Q: How does a small protein grip a surface that mixes exposed strand backbone, greasy side chains and scattered charges? The target posing this problem is a DUF5678 domain-containing protein from the TACK group, or possibly one domain of it.

Target sequence: MTLVVKKVDERKLREFKAEAIRRGLTLSQAIEEAMDLWLSSRLLLTEADANNEAYAREKERLLKEHRGMYAVFAHARLVGVYATLDEVIAALKGIRPKHAVVVKVGEDKGGELEWWGGSTFL

Starting minibinder, 87 residues: QLKKILAKLAAAMAGGGNAKVKIYAKSSDDDDDGYSDLILILEYKNNRLHIFFYGVEADDESDEELYELLRFGLEAWEEAIKAAKNQ

Here is the predicted structure of the unmutated complex.
Amino acid sequence: MTLVVKKVDERKLREFKAEAIRRGLTLSQAIEEAMDLWLSSRLLLTEADANNEAYAREKERLLKEHRGMYAVFAHARLVGVYATLDEVIAALKGIRPKHAVVVKVGEDKGGELEWWGGSTFL
Amino acid sequence: QLKKILAKLAAAMAGGGNAKVKIYAKSSDDDDDGYSDLILILEYKNNRLHIFFYGVEADDESDEELYELLRFGLEAWEEAIKAAKNQ
């Protein structure tokens, strides 16, 4: 499939081509790699939405039972509730997620969970 | 250096606003001195800390540096929470 792109920054394109050569890639292969990276960043934003939804589901219970503790969300679920940041870090090391949400229960002043609208700048 | 970046994060969090910090791995050689790899984003919004992990194939000391940066970011976040409570 042929792709034609106009009005591309010439200096940026030259540097992109040079990098493709350094990696042993054709220009087409480098463009495919860049597209994969760009598309996967949207998947990370989707995971962020799922983790925010998980927080919304658990928020009232956490406020009743775990005020003052840290709640960690990853992989679209509550990973755990912890008393210290050292425990939070250990948990994140153990599951190695692409995205996580951390909340200190009862310390958020907003009160409402807002949908985290995706910026694609990553 | 790193403490300066995290101090900016903490100051923004203490002001009650949104904050976003992008953390890049420094290249130690010159074959790509115009670019660094994005490894971590810490984004504070609506009293929640979002952590985005990027570009790290989990196989060596880059993971240790990543989690040390994360520790500093979480500590700055905790200080911002304390500052907000004292108002």

A: Backbone needs hydrogen-bond partners, greasy patches need cover, and charges need a counterpart or water. The starting binder lays its third strand along the target's Lys98 to Val102 and its second helix across the target's Leu85 to Lys93. All structures and binding changes here are a computational model's predictions, not observations. Each variant is made from, and compared with, the best design so far, the incumbent.

Q: True or false: F52Y strengthens binding to the target.

A: False; predicted binding is essentially unchanged. On the binder's third strand, Phe52 lies against the target's Ala48 and His99, while Tyr52 lies against its Leu44 and His99. The added hydroxyl finds no hydrogen-bond partner there. New backbone pairing between the binder's first strand and the target's Trp116 and Gly118 brings no net gain, so the starting design stays.

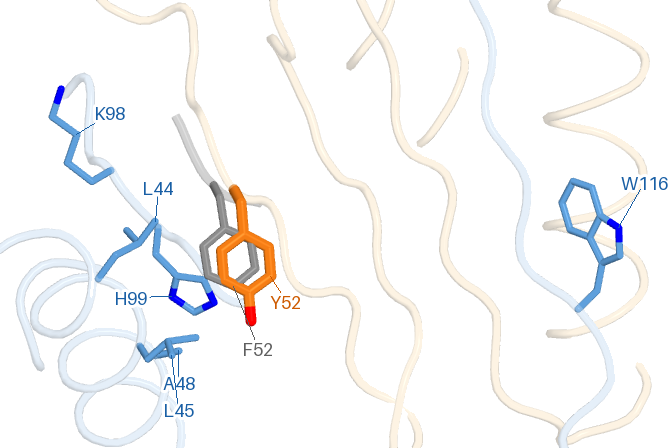
F52Y near target Leu44, Ala48 and His99, with the old side chain gray, the new one orange and target residues blue. Each close-up shows one of several predicted models, with close polar atoms joined by dashes; some don't hold up in repeat predictions, and the text doesn't count them.

Q: Is H50N harmful or helpful?

A: Helpful, apparently, with a large predicted gain. His50, also on the third strand, hydrogen-bonds to the target's His99. Asn50 keeps that bond and adds one to the target's Asn52. A compact amide that both donates and accepts probably suits the space between these polar partners. Although binder Asn47 loses its packing with target Lys109, this variant becomes the incumbent.

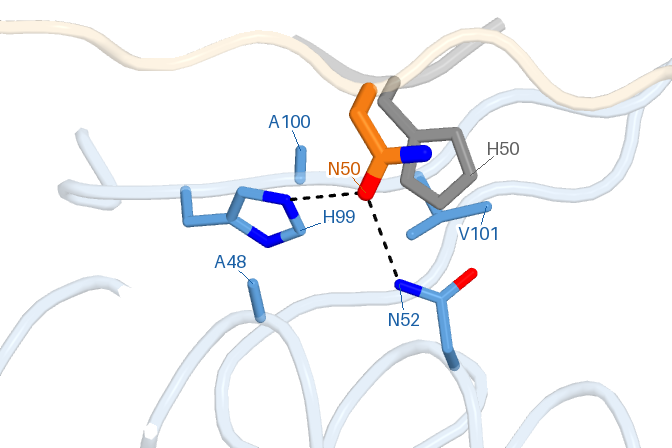
H50N near target Asn52 and His99, with the old binder laid onto the new pose.

Q: Is the D37R variant worth pursuing for binding?

A: No, it is predicted to bind worse. Neither Asp37 nor Arg37, on the binder's second strand, holds a lasting contact with the target. The new positive charge might sit poorly near the target's Arg23, but the contacts do not establish a cause.

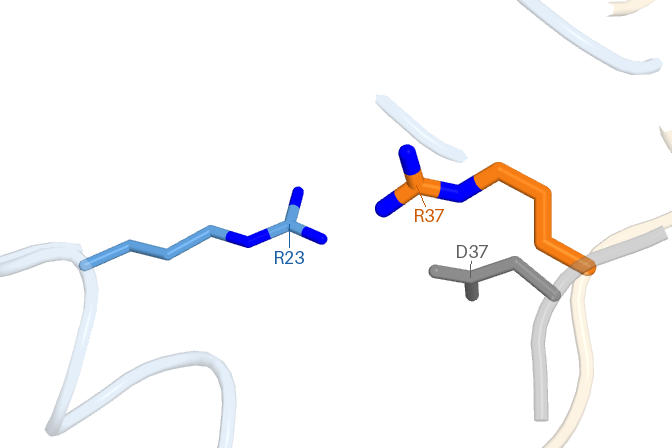
D37R and target Arg23, with the old binder laid onto the new pose.

Q: True or false: W77Q strengthens binding.

A: False; modelled binding gets much weaker. Trp77, on the binder's second helix, rests against the target's Tyr70 and Lys104, whereas Gln77 only grazes its Val102, Val103 and Lys104. A flexible amide probably cannot replace the broad indole surface. Binder Glu78 gains a salt bridge to target Lys104 while leaving target Leu85, which does not make up the loss.

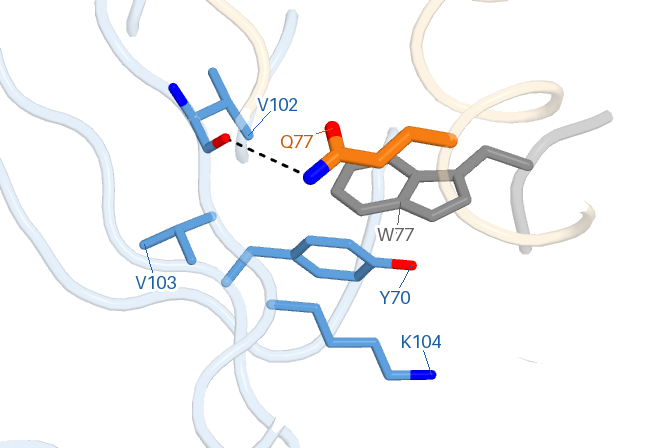
W77Q beside target Tyr70, Val102, Val103 and Lys104.

Q: Is A25G with I51V harmful or helpful?

A: Harmful, apparently, in the prediction, and the binder shifts position. Residue 25, on its first strand, stays clear of the target, and Val51 keeps the backbone bond that Ile51 makes to target Ala100. Glycine may loosen its strand, or valine may fill less space, but the two edits cannot be separated.

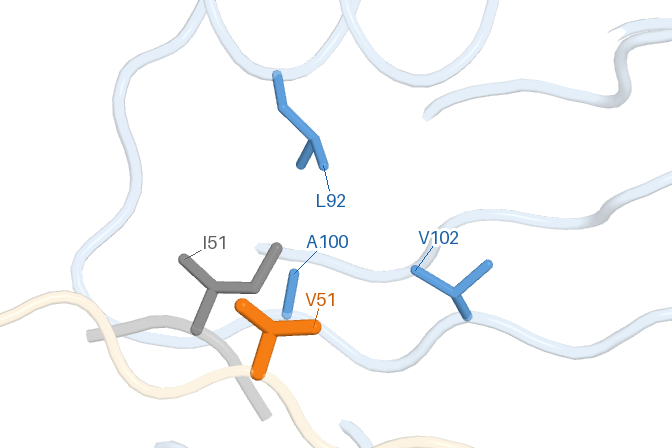
I51V near target Leu92, Ala100 and Val102.

Q: Is the I51W variant worth pursuing?

A: No, its predicted binding is far worse. Ile51 pairs with the backbone of target Ala100 in the middle of the binder's third strand. With Trp51, the model cannot place the binder reliably, so no new contacts can be described. The indole may be too bulky for the strands to meet.

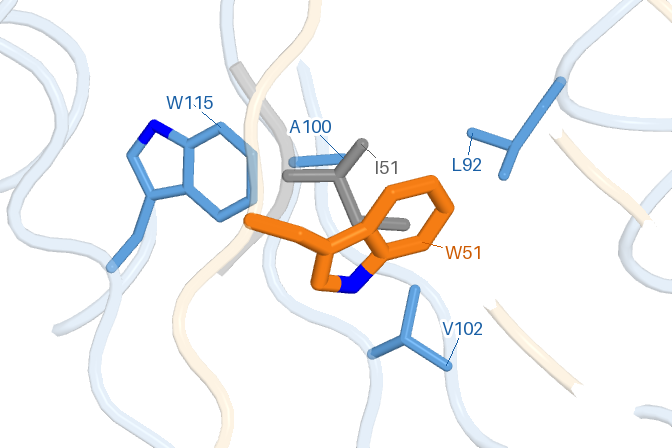
I51W with target Leu92, Ala100, Val102 and Trp115.

Q: True or false: K45Y with F53H strengthens binding.

A: False; computed binding drops sharply. Binder Lys45 has no stable partner, and Tyr45 merely brushes target Leu113. Binder Phe53 covers the target's Pro97 and Lys98; His53 retains both packing and backbone bonding to Lys98 but loses Pro97. A smaller, more polar ring may suit proline less well, though either edit could be responsible.

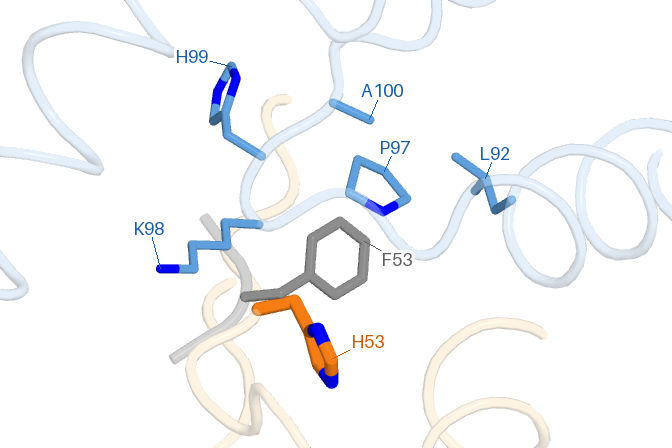
F53H near target Pro97 and Lys98.

Q: Is V56E harmful or helpful?

A: Harmful, apparently, according to the model. Val56, in the loop after the binder's third strand, lightly touches target Arg96. Glu56 instead skims target Lys98 without forming a salt bridge. The binder shifts, and its Glu78 trades target Leu85 for target Lys104. A nearby opposite charge seems not to be enough.

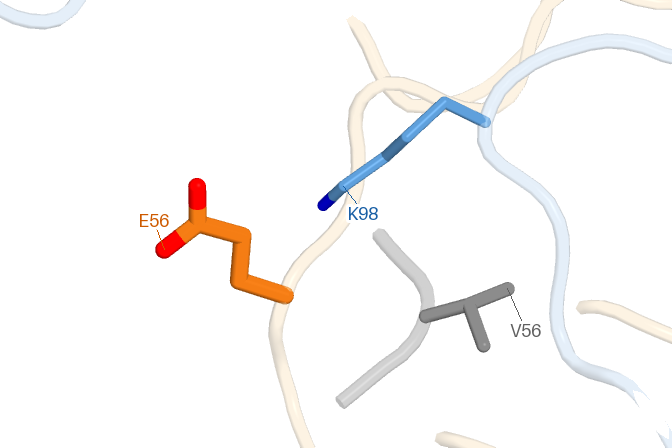
V56E and target Lys98, with the old binder laid onto the new pose.

Q: Is the variant with Y67I and L70I worth pursuing?

A: No, it is expected to bind far worse. On the binder's second helix, Tyr67 spans the target's Leu92 and Lys93, and Leu70 meets its Ile89. Ile67 reaches only Lys93, and Ile70 just grazes Leu92. Binder Glu64 also loses its salt bridge to Lys93. Shape seems to matter as well as greasiness, although neither edit is tested alone.

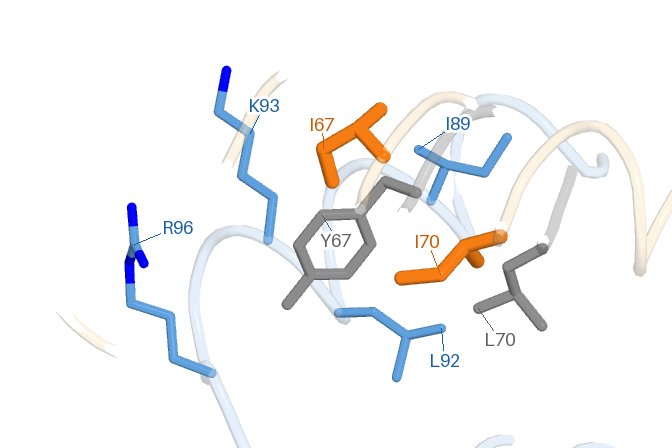
Y67I and L70I facing target Ile89, Leu92, Lys93 and Arg96.

Q: True or false: K45I strengthens binding.

A: False; predicted binding gets weaker. Neither side chain at this spot on the binder's second strand engages the target consistently. Contacts even appear elsewhere, including binder Leu2 with target Thr120, so the interface leaves the decline unexplained.

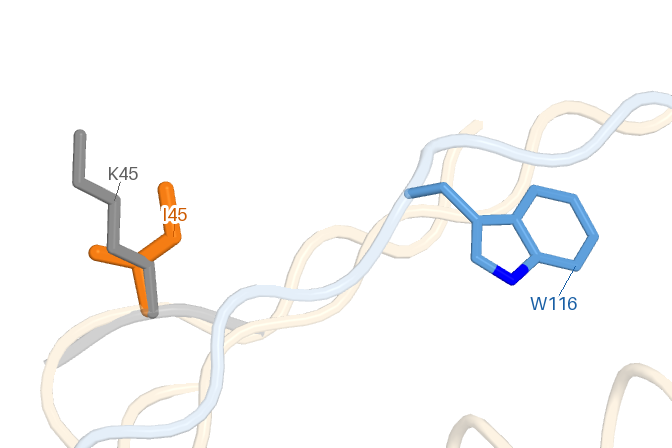
K45I with target Trp116.

Q: Is L70H harmful or helpful?

A: Harmful, apparently, and severely so in the prediction. Binder Leu70 nestles against target Ile89, but with His70 no trustworthy bound arrangement emerges. A flat, polar ring is probably a poor match for a hydrocarbon patch, where its nitrogens would give up water without finding partners.

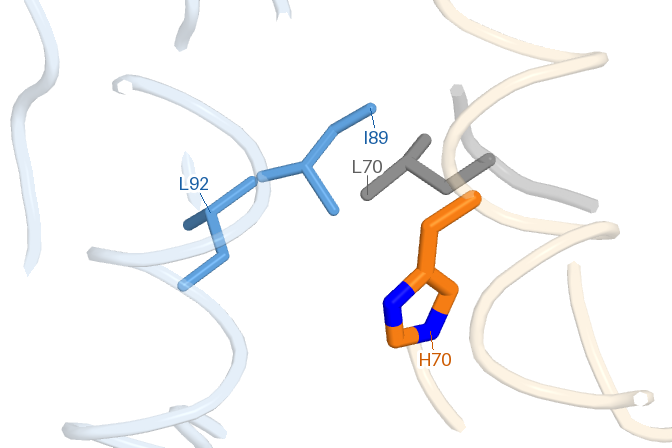
L70H near target Ile89 and Leu92.

Q: Is the variant with G16L and A19S worth pursuing?

A: No, it binds worse in the model. Gly16, in a binder loop, brushes the target's Lys109 and Gly111, while Ala19, on the first strand, sits against its Trp115. Leu16 and Ser19 lose these contacts, and the binder shifts. Reduced loop flexibility or added polarity beside the indole could each contribute.

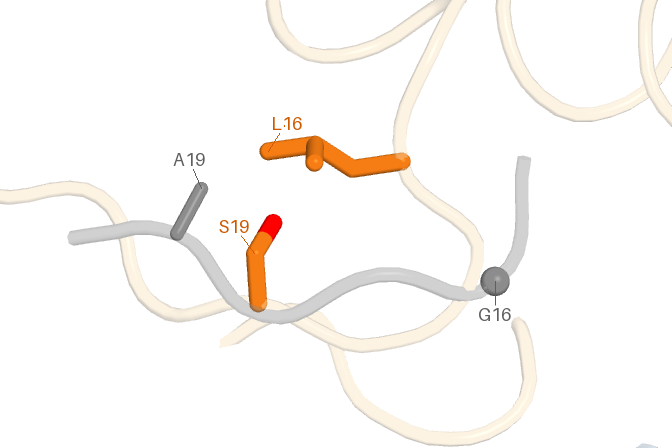
G16L and A19S, with the old binder laid onto the new pose and no target residue close enough to draw.

Q: True or false: A12G strengthens binding.

A: False; computed binding weakens. The methyl of Ala12, on the binder's first helix, touches target Leu113, and Gly12 loses that contact. Glycine also tends to destabilize helices, which may add to the cost.

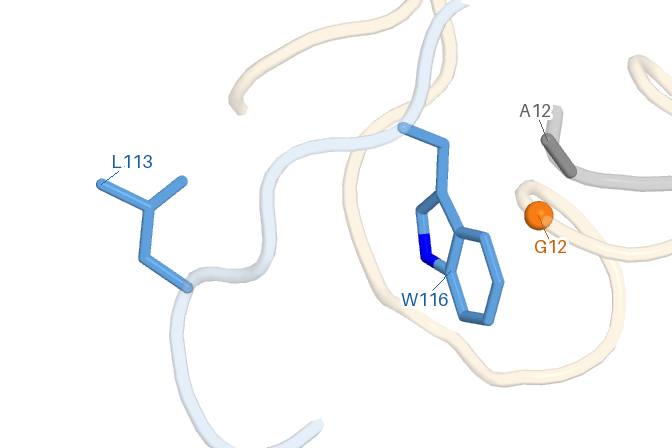
A12G near target Leu113 and Trp116.

Q: Is E65I with E68D harmful or helpful?

A: Harmful, apparently, with a large predicted loss. On the binder's second helix, Glu65 grazes target Leu122 and Glu68 grazes target Lys93; neither replacement keeps its contact. Such faint contacts hardly account for so large a drop. Isoleucine and aspartate both favor helices less than glutamate does, so the binder's own fold might suffer.

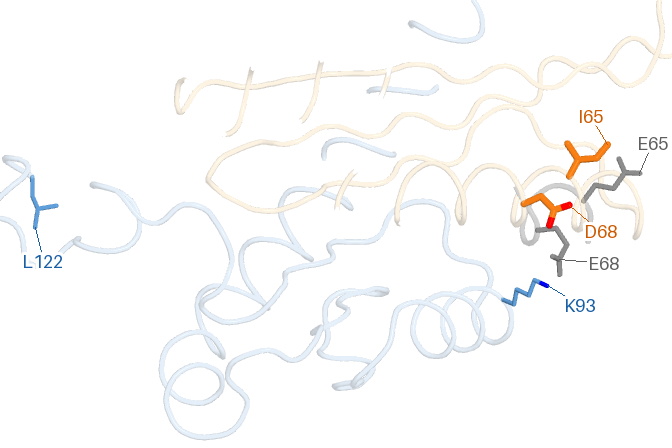
E65I and E68D with target Lys93 and Leu122.

Q: Is the variant with Y67K and A84V worth pursuing?

A: No, its modelled binding is far worse. Binder residue 84 stays off the target either way. Lys67 keeps Tyr67's contact with target Lys93 but loses target Leu92, and the salt bridge to Lys93 passes from binder Glu64 to Asp63. Ile67 also loses Leu92, which suggests that the ring matters, though both variants carry a second edit.

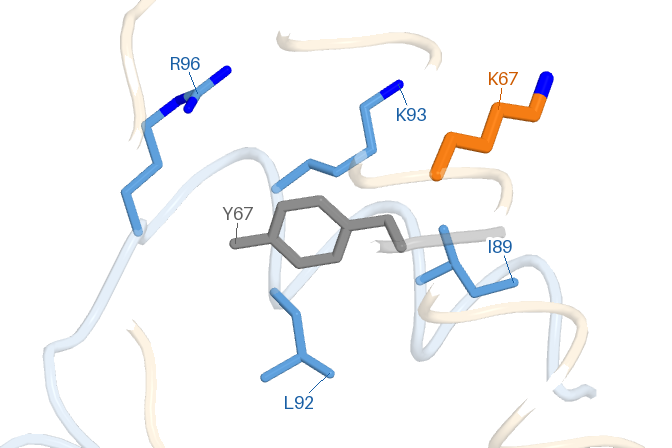
Y67K facing target Ile89, Leu92, Lys93 and Arg96.

Q: True or false: F52Y strengthens binding now that the incumbent carries Asn50.

A: False; here predicted binding gets weaker. Phe52 and Tyr52 both contact the target's Leu44, Ala48 and His99, so the contacts do not explain the difference from the earlier neutral result. In neither setting does the hydroxyl gain a hydrogen bond to the target.

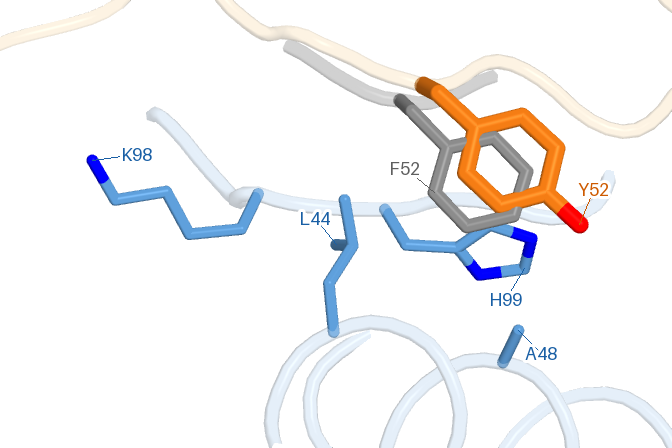
F52Y with target Leu44, Ala48, Lys98 and His99.

Q: Is N46D with G73A harmful or helpful?

A: Helpful, apparently: predicted binding improves, and both edits join the incumbent. Neither binder position has a persistent target contact before or after, so the benefit looks indirect. Ala73 may steady the second helix, and Asp46 may favor the turn before the third strand. Neither can take the credit alone.

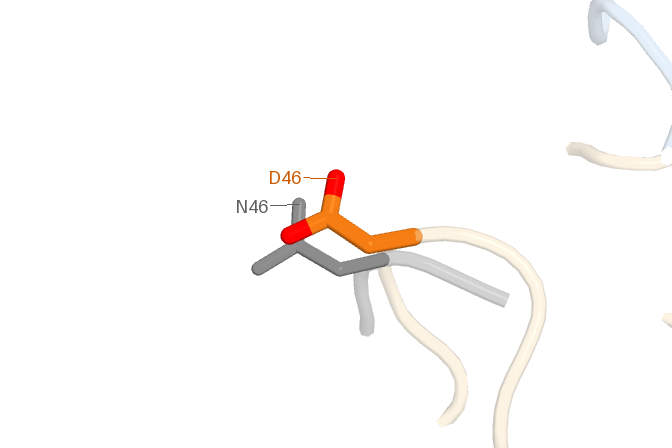
N46D, with no target residue close enough to draw.

Q: Is the variant with A14R and N50S worth pursuing?

A: No, it is predicted to bind far worse. Ala14, on the binder's first helix, grazes target Lys109, and Arg14 loses that touch. Ser50 still hydrogen-bonds to target His99 but gives up Asn50's packing there and its bond to target Asn52. His50 lacks that bond too, supporting its value, though Arg14 may share the blame.

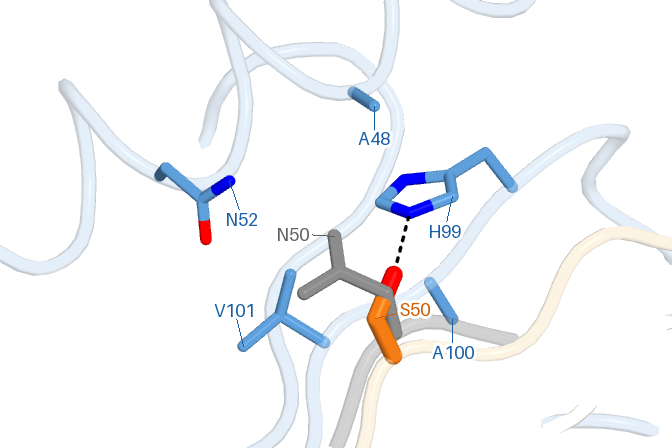
N50S near target Asn52 and His99.

Q: True or false: I39V strengthens binding.

A: False; predicted binding is about the same. Ile39, on the binder's second strand, leans on target Leu122, while the shorter Val39 hardly reaches it. That contact at the target's chain end seems to count for little, and the incumbent keeps Ile39.

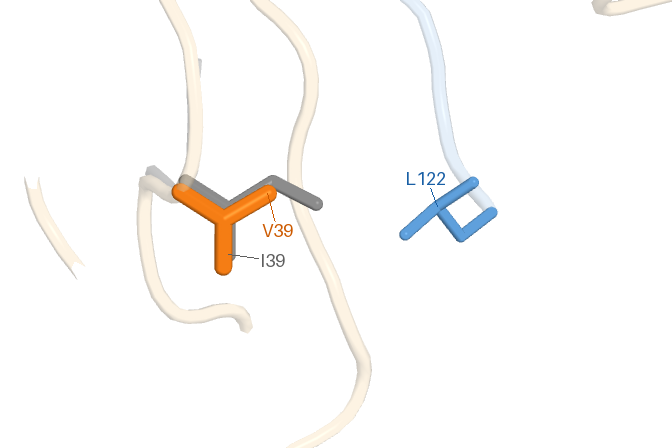
I39V beside target Leu122.

Q: Which design comes out best overall?

A: The one carrying H50N, N46D and G73A. It is predicted to bind far better than the start, with a confidently modelled interface.

Final sequence: QLKKILAKLAAAMAGGGNAKVKIYAKSSDDDDDGYSDLILILEYKDNRLNIFFYGVEADDESDEELYELLRFALEAWEEAIKAAKNQ

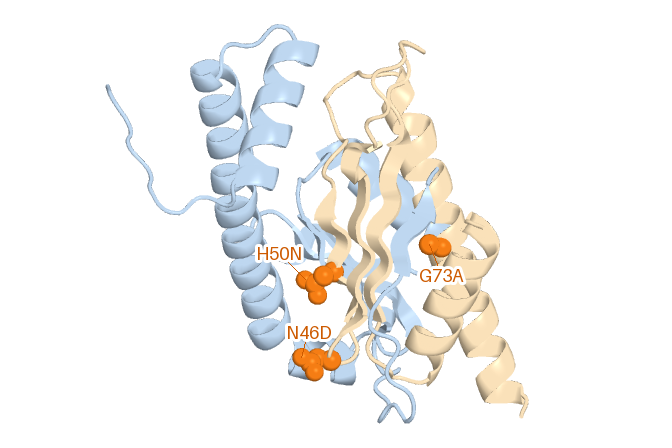
The final complex, with the target pale blue, the binder pale orange and side chains that differ from the start as orange spheres.

Q: What does this target want from a binder?

A: The predictions favor strand pairing supported by well-fitted side chains. Binder residues 49, 51 and 53 pair with the target's Val102, Ala100 and Lys98, while the first strand pairs with its Gly118 to Leu122. Position 50 favors an amide bridging target Asn52 and His99. Isoleucine suits position 51, and phenylalanine suits 52 and probably 53.

On the second helix, the predictions favor a large aromatic at 77 against target Lys104, leucine at 70 against target Ile89, and probably tyrosine at 67 over target Leu92 and Lys93. Binder Asp63, Glu64, Arg71 and Lys85 form salt bridges with the target's Arg96, Lys93, Asp86 and Glu107, respectively, though none is edited directly. Asp46 and Ala73 are favored as a pair.

The predictions argue against great bulk at 51, polar replacements at 70 or 77, glycine at 12, and new charges without a partner. They also caution against treating positions with little target contact, such as 37 and 45, as free to change.